# Single-residue edits to a nanobody against a bacterial nuclear transport factor 2 family protein

Target sequence: MKKFAMCATLLFLVTACGGDRISEVESVRREIQAALDRSTQATFNEDIEAYMAELPPDFTIKDESGEEITREKQKENILRDWSVILRTLHLVQTVDSVRINNGVAIVETSQRWEREMLRPDKSGTDIVLTTQRHRETWKQHNGKWYGYDIVELGGEIFINGQPYKP

Starting nanobody (VHH) sequence: QVQLQESGGGLVQAGGSLRLSCVASGRTISDDRMVWFRQAPGKERKFVAAIFGGFTNYAESVKGRFTISRDNAKNTVHLQMNSLKPEDTAVYYCHSYTAKYGEDYWGKGTQVTVSS

Backbone model:
Amino acid sequence: MKKFAMCATLLFLVTACGGDRISEVESVRREIQAALDRSTQATFNEDIEAYMAELPPDFTIKDESGEEITREKQKENILRDWSVILRTLHLVQTVDSVRINNGVAIVETSQRWEREMLRPDKSGTDIVLTTQRHRETWKQHNGKWYGYDIVELGGEIFINGQPYKP
Amino acid sequence: QVQLQESGGGLVQAGGSLRLSCVASGRTISDDRMVWFRQAPGKERKFVAAIFGGFTNYAESVKGRFTISRDNAKNTVHLQMNSLKPEDTAVYYCHSYTAKYGEDYWGKGTQVTVSS
Repeated sequence: MKKFAMCATLLFLVTACGGDRISEVESVRREIQAALDRSTQATFNEDIEAYMAELPPDFTIKDESGEEITREKQKENILRDWSVILRTLHLVQTVDSVRINNGVAIVETSQRWEREMLRPDKSGTDIVLTTQRHRETWKQHNGKWYGYDIVELGGEIFINGQPYKP
Repeated sequence: QVQLQESGGGLVQAGGSLRLSCVASGRTISDDRMVWFRQAPGKERKFVAAIFGGFTNYAESVKGRFTISRDNAKNTVHLQMNSLKPEDTAVYYCHSYTAKYGEDYWGKGTQVTVSS
């Protein structure tokens, strides 16, 4: 019998009822956290090939004019963004929640990134700490989870330990 | 282990040019972030120019006058310094950072003196 057993024991707080759904969500959460951890490590190490490997293979990226850009152009954009970061001091991304509907995972994440970076005017460097929250849409492609849409929910910026408001 | 050796400093008149070189040994630096810093007497060390991932960044005070470049065949980074000014007088340091290993290395510096 593949079905879960009836919840017959009143003395235990642990129940088998709904275990398949709870196990599915927890499995998906772990896989998505592992994917975020790989992207985190790639960013921390400035490993562009490892970073690009976590992007969906069918990903369509558009520039500001609405034109599709190549994966090579996206790689160039990432390297340009990294070029003003002299070093990453701390980076972590955390899955805060996961909801699954029809094979799509809606994921909320938190990011904390502390880095020494060039000032926009290039007069010197600052220690910049950002916190960000995102809502992300994740889907499987050939059995691997990928993030397809990312919506910023808010965050804070600290420059040299002081709050910054753009 | 990476060792960095700067060369090409010296005395030059204002308006002149110098080309600094930073030769690395011990490991290939083609993927490293390479940065030139300078330190004037009595002042803190300041960013001059950086090269990483095919992109360059310059301090505003040197933009348009200085050019950083990389010669991977010689494991070397250069700083071409044109239209030199007395305020460019400093010891120039080469710096290598490799995020993958968490390692950074400094050269011993080369003096640049620009006379008016």

The site on the target, a bacterial nuclear transport factor 2 family protein, centered on a helix and the beginning of a strand, from Glu76 to Arg87. It also took in Phe44 to Asp47, Leu118, and a loop from Asp121 to Ser123. Residues are numbered sequentially along each chain, not by an antibody scheme.

All structures and binding changes described here were computed predictions, not experimental observations. Each variant carried one edit to the baseline, the best design up to that point, and was compared with it.

## The CDR3 salt bridge and the CDR1–CDR2 face

The first variant had glutamate in place of Asp104, a CDR3 residue that formed a salt bridge with target Arg87. Applied to the baseline, the edit was predicted to disfavor binding, and it was dropped. Glu104 made no steady contact with the target. Because the charge was unchanged, the extra methylene group probably moved the carboxylate out of position.

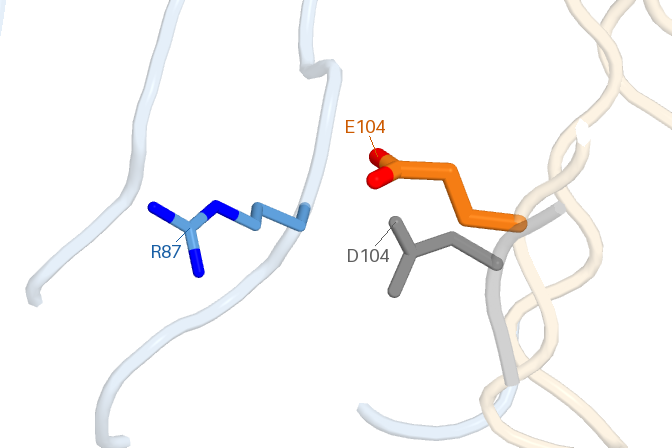
Glutamate (orange) in place of binder Asp104 (gray), with target Arg87 (blue). Only one of the repeated predictions is pictured each time, with dashes for its possible hydrogen bonds; the text counts only contacts that most of the models share.

The next variant had aspartate in place of Tyr58, a CDR2 residue that only grazed target Lys122. It was predicted to bind more tightly than the baseline, and it became the new baseline. Asp58 had the same marginal contact with Lys122, while binder Lys100, in CDR3, gained packing against target Asn45. The contacts at position 58 did not explain the improvement.

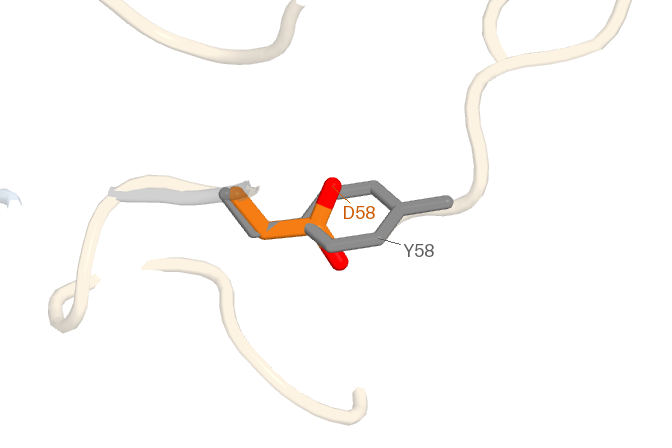
Aspartate in place of binder Tyr58, with no target residue close enough to be drawn.

Leucine was then tried in place of Asn57. This CDR2 asparagine hydrogen-bonded to both the backbone and the side chain of target Ser83, and it rested against target Leu118 and Lys122. Computed affinity declined sharply relative to the baseline, so Asn57 stayed. The variant could not be placed on the target with confidence. Leucine is close to asparagine in size, but its side chain cannot form hydrogen bonds, which suggested that the polar link to Ser83 mattered.

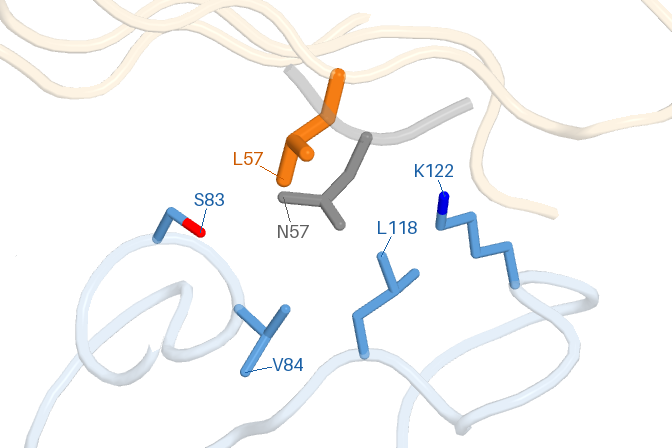
Leucine in place of binder Asn57, with target Ser83, Val84, Leu118 and Lys122.

In CDR1, lysine was put in place of Arg33. The arginine formed a salt bridge with target Glu46, hydrogen-bonded to the target backbone at Trp82, Ser83, Ile85 and Leu86, and lay against Leu86. The edit was predicted to disfavor binding strongly and was discarded. Lys33 kept the salt bridge and the bonds to Trp82 and Ile85, and it touched Ile85 and Leu86. The bonds to Ser83 and Leu86 disappeared, as did the packing of binder Lys100 against target Asn45. A single ammonium group apparently could not reach as many backbone carbonyls as arginine's broad guanidinium group.

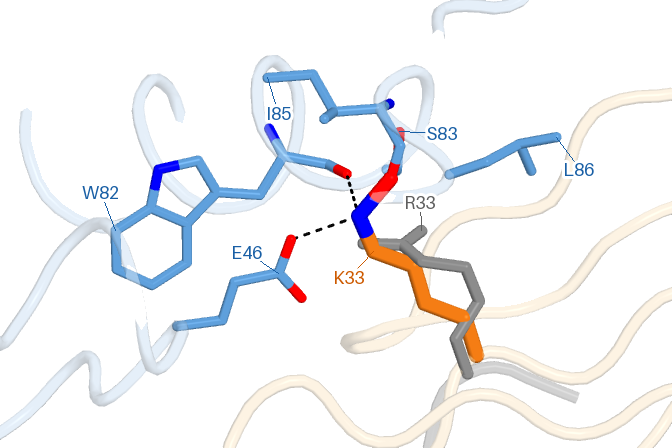
Lysine in place of binder Arg33, with target Glu46, Trp82, Ser83, Ile85 and Leu86.

Another variant had glutamine in place of Asn57, lengthening the amide side chain that bonded to target Ser83. It was expected to bind less tightly than the baseline and was not kept. Gln57 hydrogen-bonded to target Ser83 and Lys122 and packed against Val84, Leu118 and Lys122, but it lacked the bond to the Ser83 backbone. The added contacts seemingly did not make up for a bond that suited the shorter reach of asparagine.

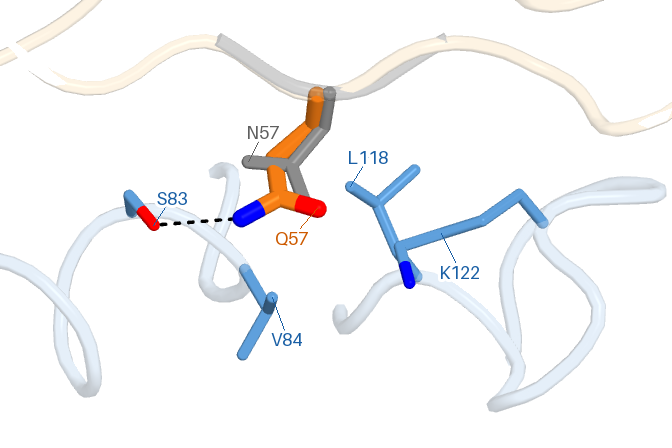
Glutamine in place of binder Asn57, with target Ser83, Val84, Leu118 and Lys122.

Arginine in place of Asp104 reversed the charge of the binder residue paired with target Arg87. Modelled affinity fell far below that of the baseline, and the aspartate was retained. Arg104 packed against Arg87, bringing two positive groups close together. Repulsion on top of the lost salt bridge would explain why this edit cost more than glutamate had.

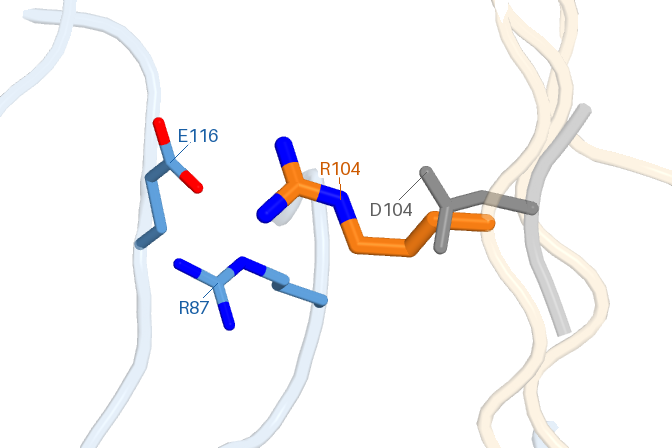
Arginine in place of binder Asp104, with target Arg87 and Glu116.

## The target's Lys122 loop, helix and Arg87

Tryptophan was introduced in place of Ala59, a small CDR2 residue that scarcely reached target Lys122. The edit was predicted to favor binding and joined Asp58 in the baseline. Trp59 packed against target Lys122 and Ser123. In the binder's framework, Phe47 gained contact with Lys122, and Glu60 settled against target Asp121, forming a backbone-to-backbone hydrogen bond. The large indole ring probably filled space that alanine had left open and helped seat the target loop against the framework.

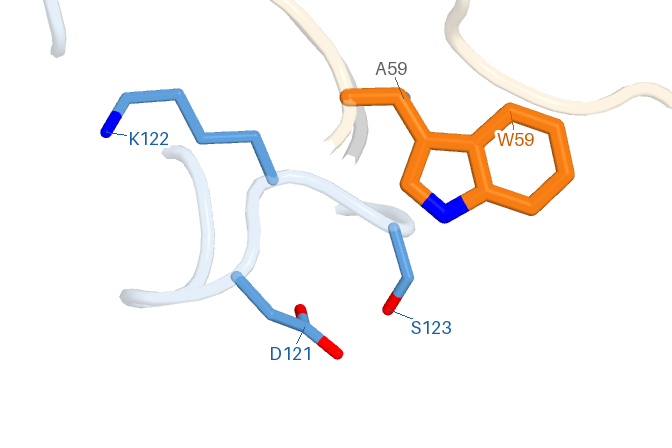
Tryptophan in place of binder Ala59, with target Asp121, Lys122 and Ser123.

The following variant had lysine in place of Gly54, a CDR2 residue with no lasting target contact. It was predicted to bind about as tightly as the baseline, which was left unchanged. Lys54 packed against target Glu76 and formed a salt bridge with it, and binder Phe55 gained contact with target Ser83. The new ion pair may have been offset by the cost of desolvating and ordering a flexible side chain, or by the loss of glycine's backbone freedom.

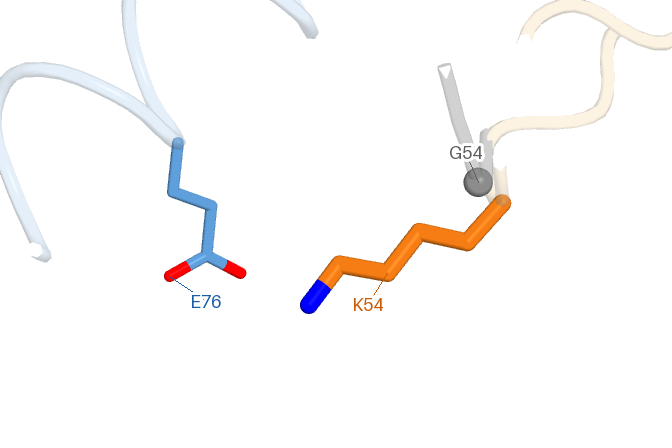
Lysine in place of binder Gly54, with target Glu76.

Asparagine in place of Asp104 put a neutral side chain of similar shape where the binder had formed its salt bridge with target Arg87. In silico, affinity declined relative to the baseline, and the edit was set aside. Asn104 had no stable contact with the target. Taken with the glutamate and arginine variants, this suggested that the position needed both a negative charge and a short side chain.

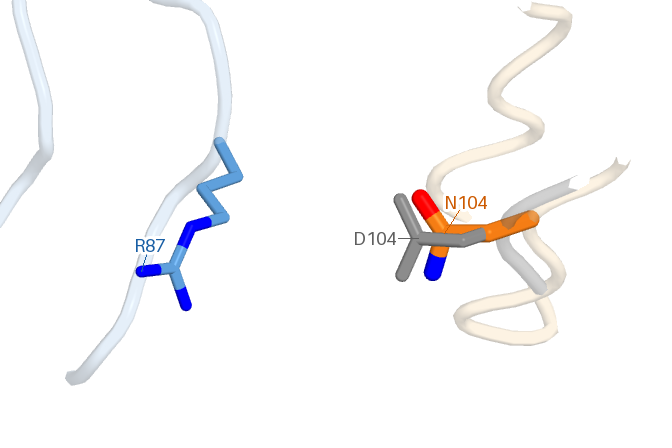
Asparagine in place of binder Asp104, with target Arg87.

Leucine was next put in place of Phe55, whose ring extended from CDR2 to lie against Glu76, Leu79 and Arg80 of the target helix. The edit was predicted to disfavor binding by a large margin and was not adopted. Leu55 still touched Leu79 and Arg80 and picked up target Ser83, but it no longer reached Glu76. A flat aromatic ring probably covered this stretch of helix better than a branched aliphatic group could.

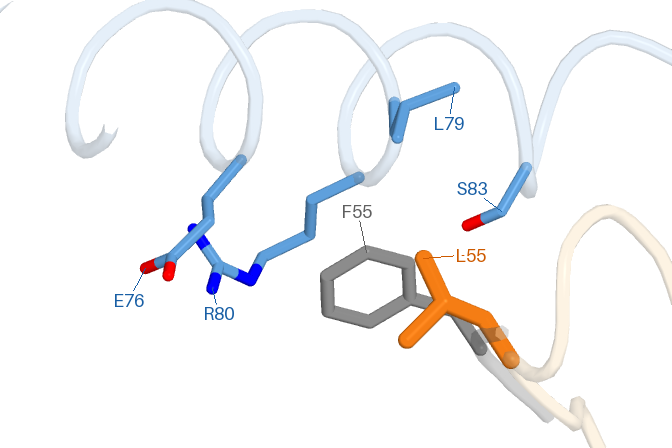
Leucine in place of binder Phe55, with target Glu76, Leu79, Arg80 and Ser83.

Valine in place of Phe55 exchanged the same helix-facing ring for a short, branched side chain. This variant was expected to bind less tightly than the baseline, so Phe55 remained. Val55 touched only target Ser83, again consistent with a need for the ring's coverage. The contacts did not explain why valine, which lost more of them, was penalized less than leucine.

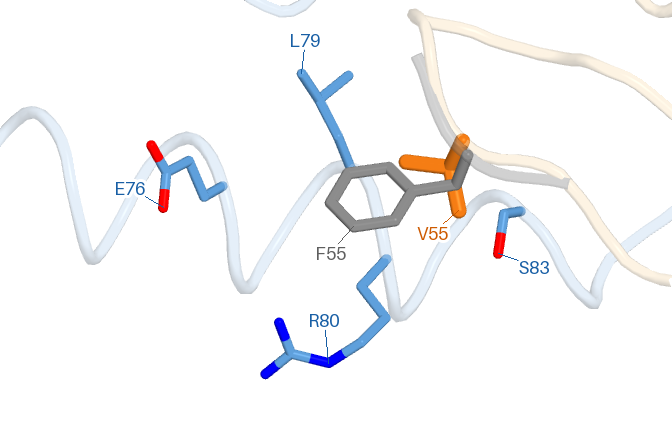
Valine in place of binder Phe55, with target Glu76, Leu79, Arg80 and Ser83.

## Around target Asn45, Glu46 and Ser83

Lysine in place of Arg33 was tried again, now on the baseline containing Trp59. Here the arginine paired with target Glu46, bonded to the backbone of Trp82, Ile85 and Leu86, and leaned on Leu86. Computed affinity dropped steeply, and Arg33 was kept. Lys33 made the same contacts as before, preserving the salt bridge but missing the Leu86 backbone bond. Binder Phe52 also lost its packing against target Glu46, as did binder Asn57 against target Leu118 and Lys122. In both backgrounds, positive charge alone appeared insufficient.

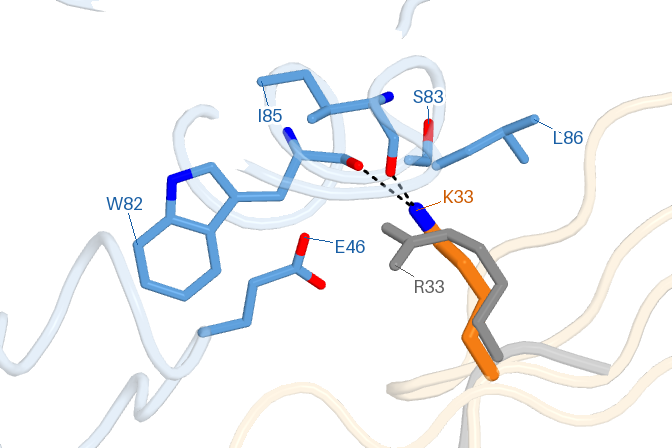
Lysine in place of binder Arg33, with target Glu46, Trp82, Ser83, Ile85 and Leu86.

In CDR3, serine was put in place of Lys100, which in this baseline only brushed target Asn45. The edit was predicted to be neutral for binding and was not carried forward. Ser100 packed against Asn45. That such different side chains performed alike suggested that neither the length nor the charge of lysine contributed much here.

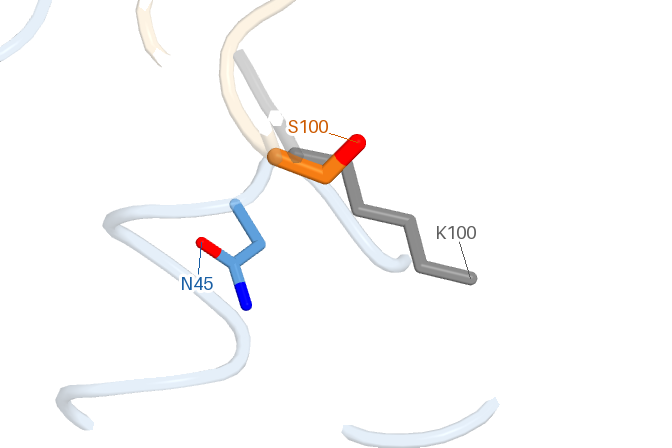
Serine in place of binder Lys100, with target Asn45.

Aspartate in place of Asn57 substituted a carboxylate for the amide that bonded to target Ser83 beside Leu118 and Lys122. The variant was predicted to bind far less tightly than the baseline and was rejected. No reliable bound arrangement emerged. Aspartate matches asparagine in shape, but its side chain cannot donate a hydrogen bond to a backbone carbonyl, and its charge is costly to bury. All three replacements at this position were consistent with a need for a short, neutral donor.

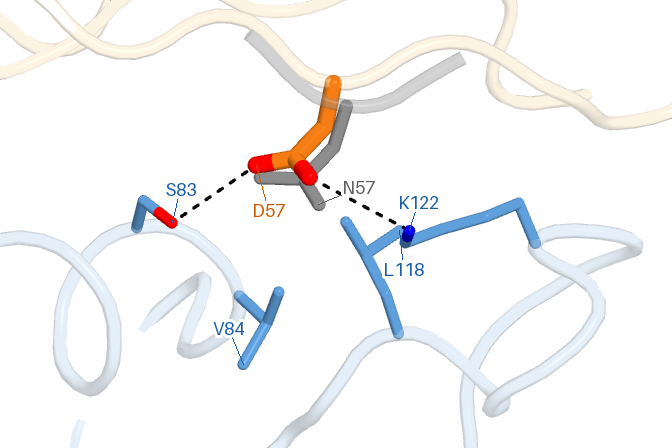
Aspartate in place of binder Asn57, with target Ser83, Val84, Leu118 and Lys122.

## CDR3 and the contacts with target Ser123

Asparagine was tried in place of Thr98, a CDR3 residue without any persistent target contact. Modelled affinity improved over the baseline, and the edit was carried forward with Asp58 and Trp59. Asn98 made no steady contact either, although binder Lys46, in the framework, gained packing against target Ser123. An indirect effect on CDR3 shape or binder orientation was possible, but the contacts did not establish a cause.

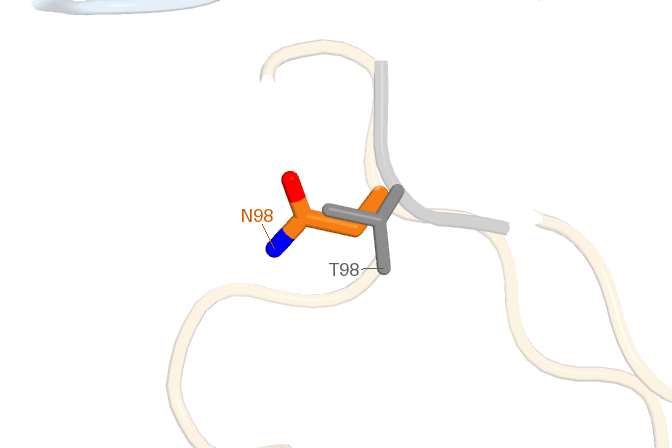
Asparagine in place of binder Thr98, with no target residue close enough to be drawn.

Phenylalanine in place of Trp59 changed the aromatic group that lay against target Lys122 and Ser123. Applied to the baseline, the edit was predicted to disfavor binding, and it was dropped. Phe59 packed against Ser123 alone. Binder Glu60 gained a backbone-to-backbone hydrogen bond with Lys122, but binder Phe47 lost contact with that residue. Binder Lys46 lost both its packing against Ser123 and a hydrogen bond to the Ser123 backbone. The smaller ring seemed less able to hold the target loop against the framework.

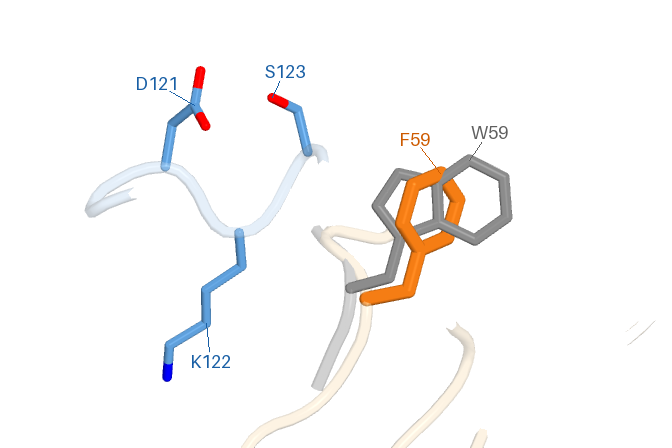
Phenylalanine in place of binder Trp59, with target Asp121, Lys122 and Ser123.

Aspartate in place of Trp59 put a negative charge where the indole had met target Lys122 and Ser123. This variant was expected to bind less tightly than the baseline, so Trp59 stayed. Asp59 made only glancing contact with those two residues. Binder Phe47 and Asn57 both lost their packing against Lys122, and binder Lys46 lost its bond to the Ser123 backbone. No salt bridge formed with Lys122, and the series at position 59 suggested that a broad packing surface mattered more than complementary charge.

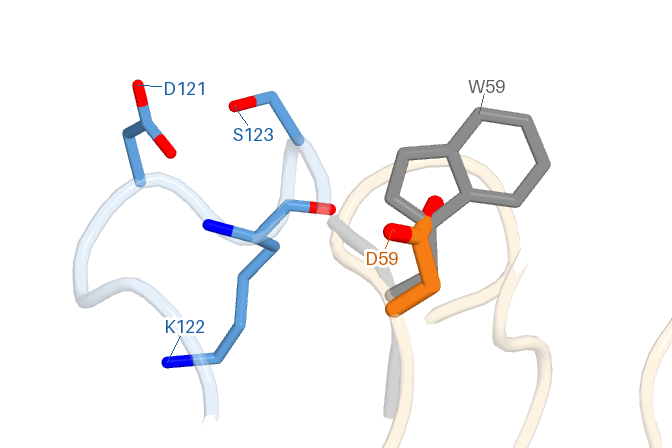
Aspartate in place of binder Trp59, with target Asp121, Lys122 and Ser123.

## The whole interface

The best design had aspartate in place of Tyr58, tryptophan in place of Ala59 and asparagine in place of Thr98. It was predicted to bind far better than the starting nanobody, and its interface was modelled with confidence.

Final sequence: QVQLQESGGGLVQAGGSLRLSCVASGRTISDDRMVWFRQAPGKERKFVAAIFGGFTNDWESVKGRFTISRDNAKNTVHLQMNSLKPEDTAVYYCHSYNAKYGEDYWGKGTQVTVSS

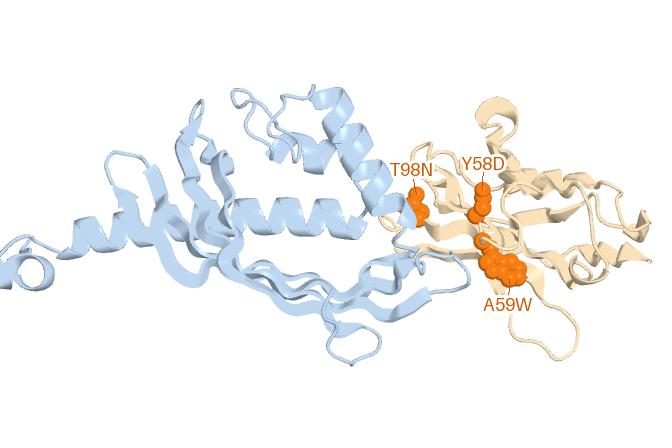
The final complex, with the target in pale blue, the binder in pale orange and the side chains that differ from the start as orange spheres.

The predictions favored a binder that kept four of the original side chains. Arginine at position 33 paired with target Glu46 while bonding to several backbone carbonyls, and asparagine at 57 bonded to both the backbone and the side chain of target Ser83. Phenylalanine at 55 covered the target helix, and aspartate at 104 had the charge and length to meet target Arg87. Binder Phe47, Phe52, Tyr97 and Ala99 supplied further packing but were never varied.

The predictions also favored tryptophan at binder position 59, where its large ring lay on the target's Asp121 to Ser123 loop alongside the framework contacts of Lys46, Phe47 and Glu60. Aspartate at 58 and asparagine at 98 were preferred for reasons the contacts left unclear, whereas lysine at 54 and serine at 100 made little difference. For predicted affinity, the edits to avoid were lysine at 33, aliphatic side chains at 55, a longer, nonpolar or charged residue at 57, smaller residues at 59, and changes of length or charge at 104.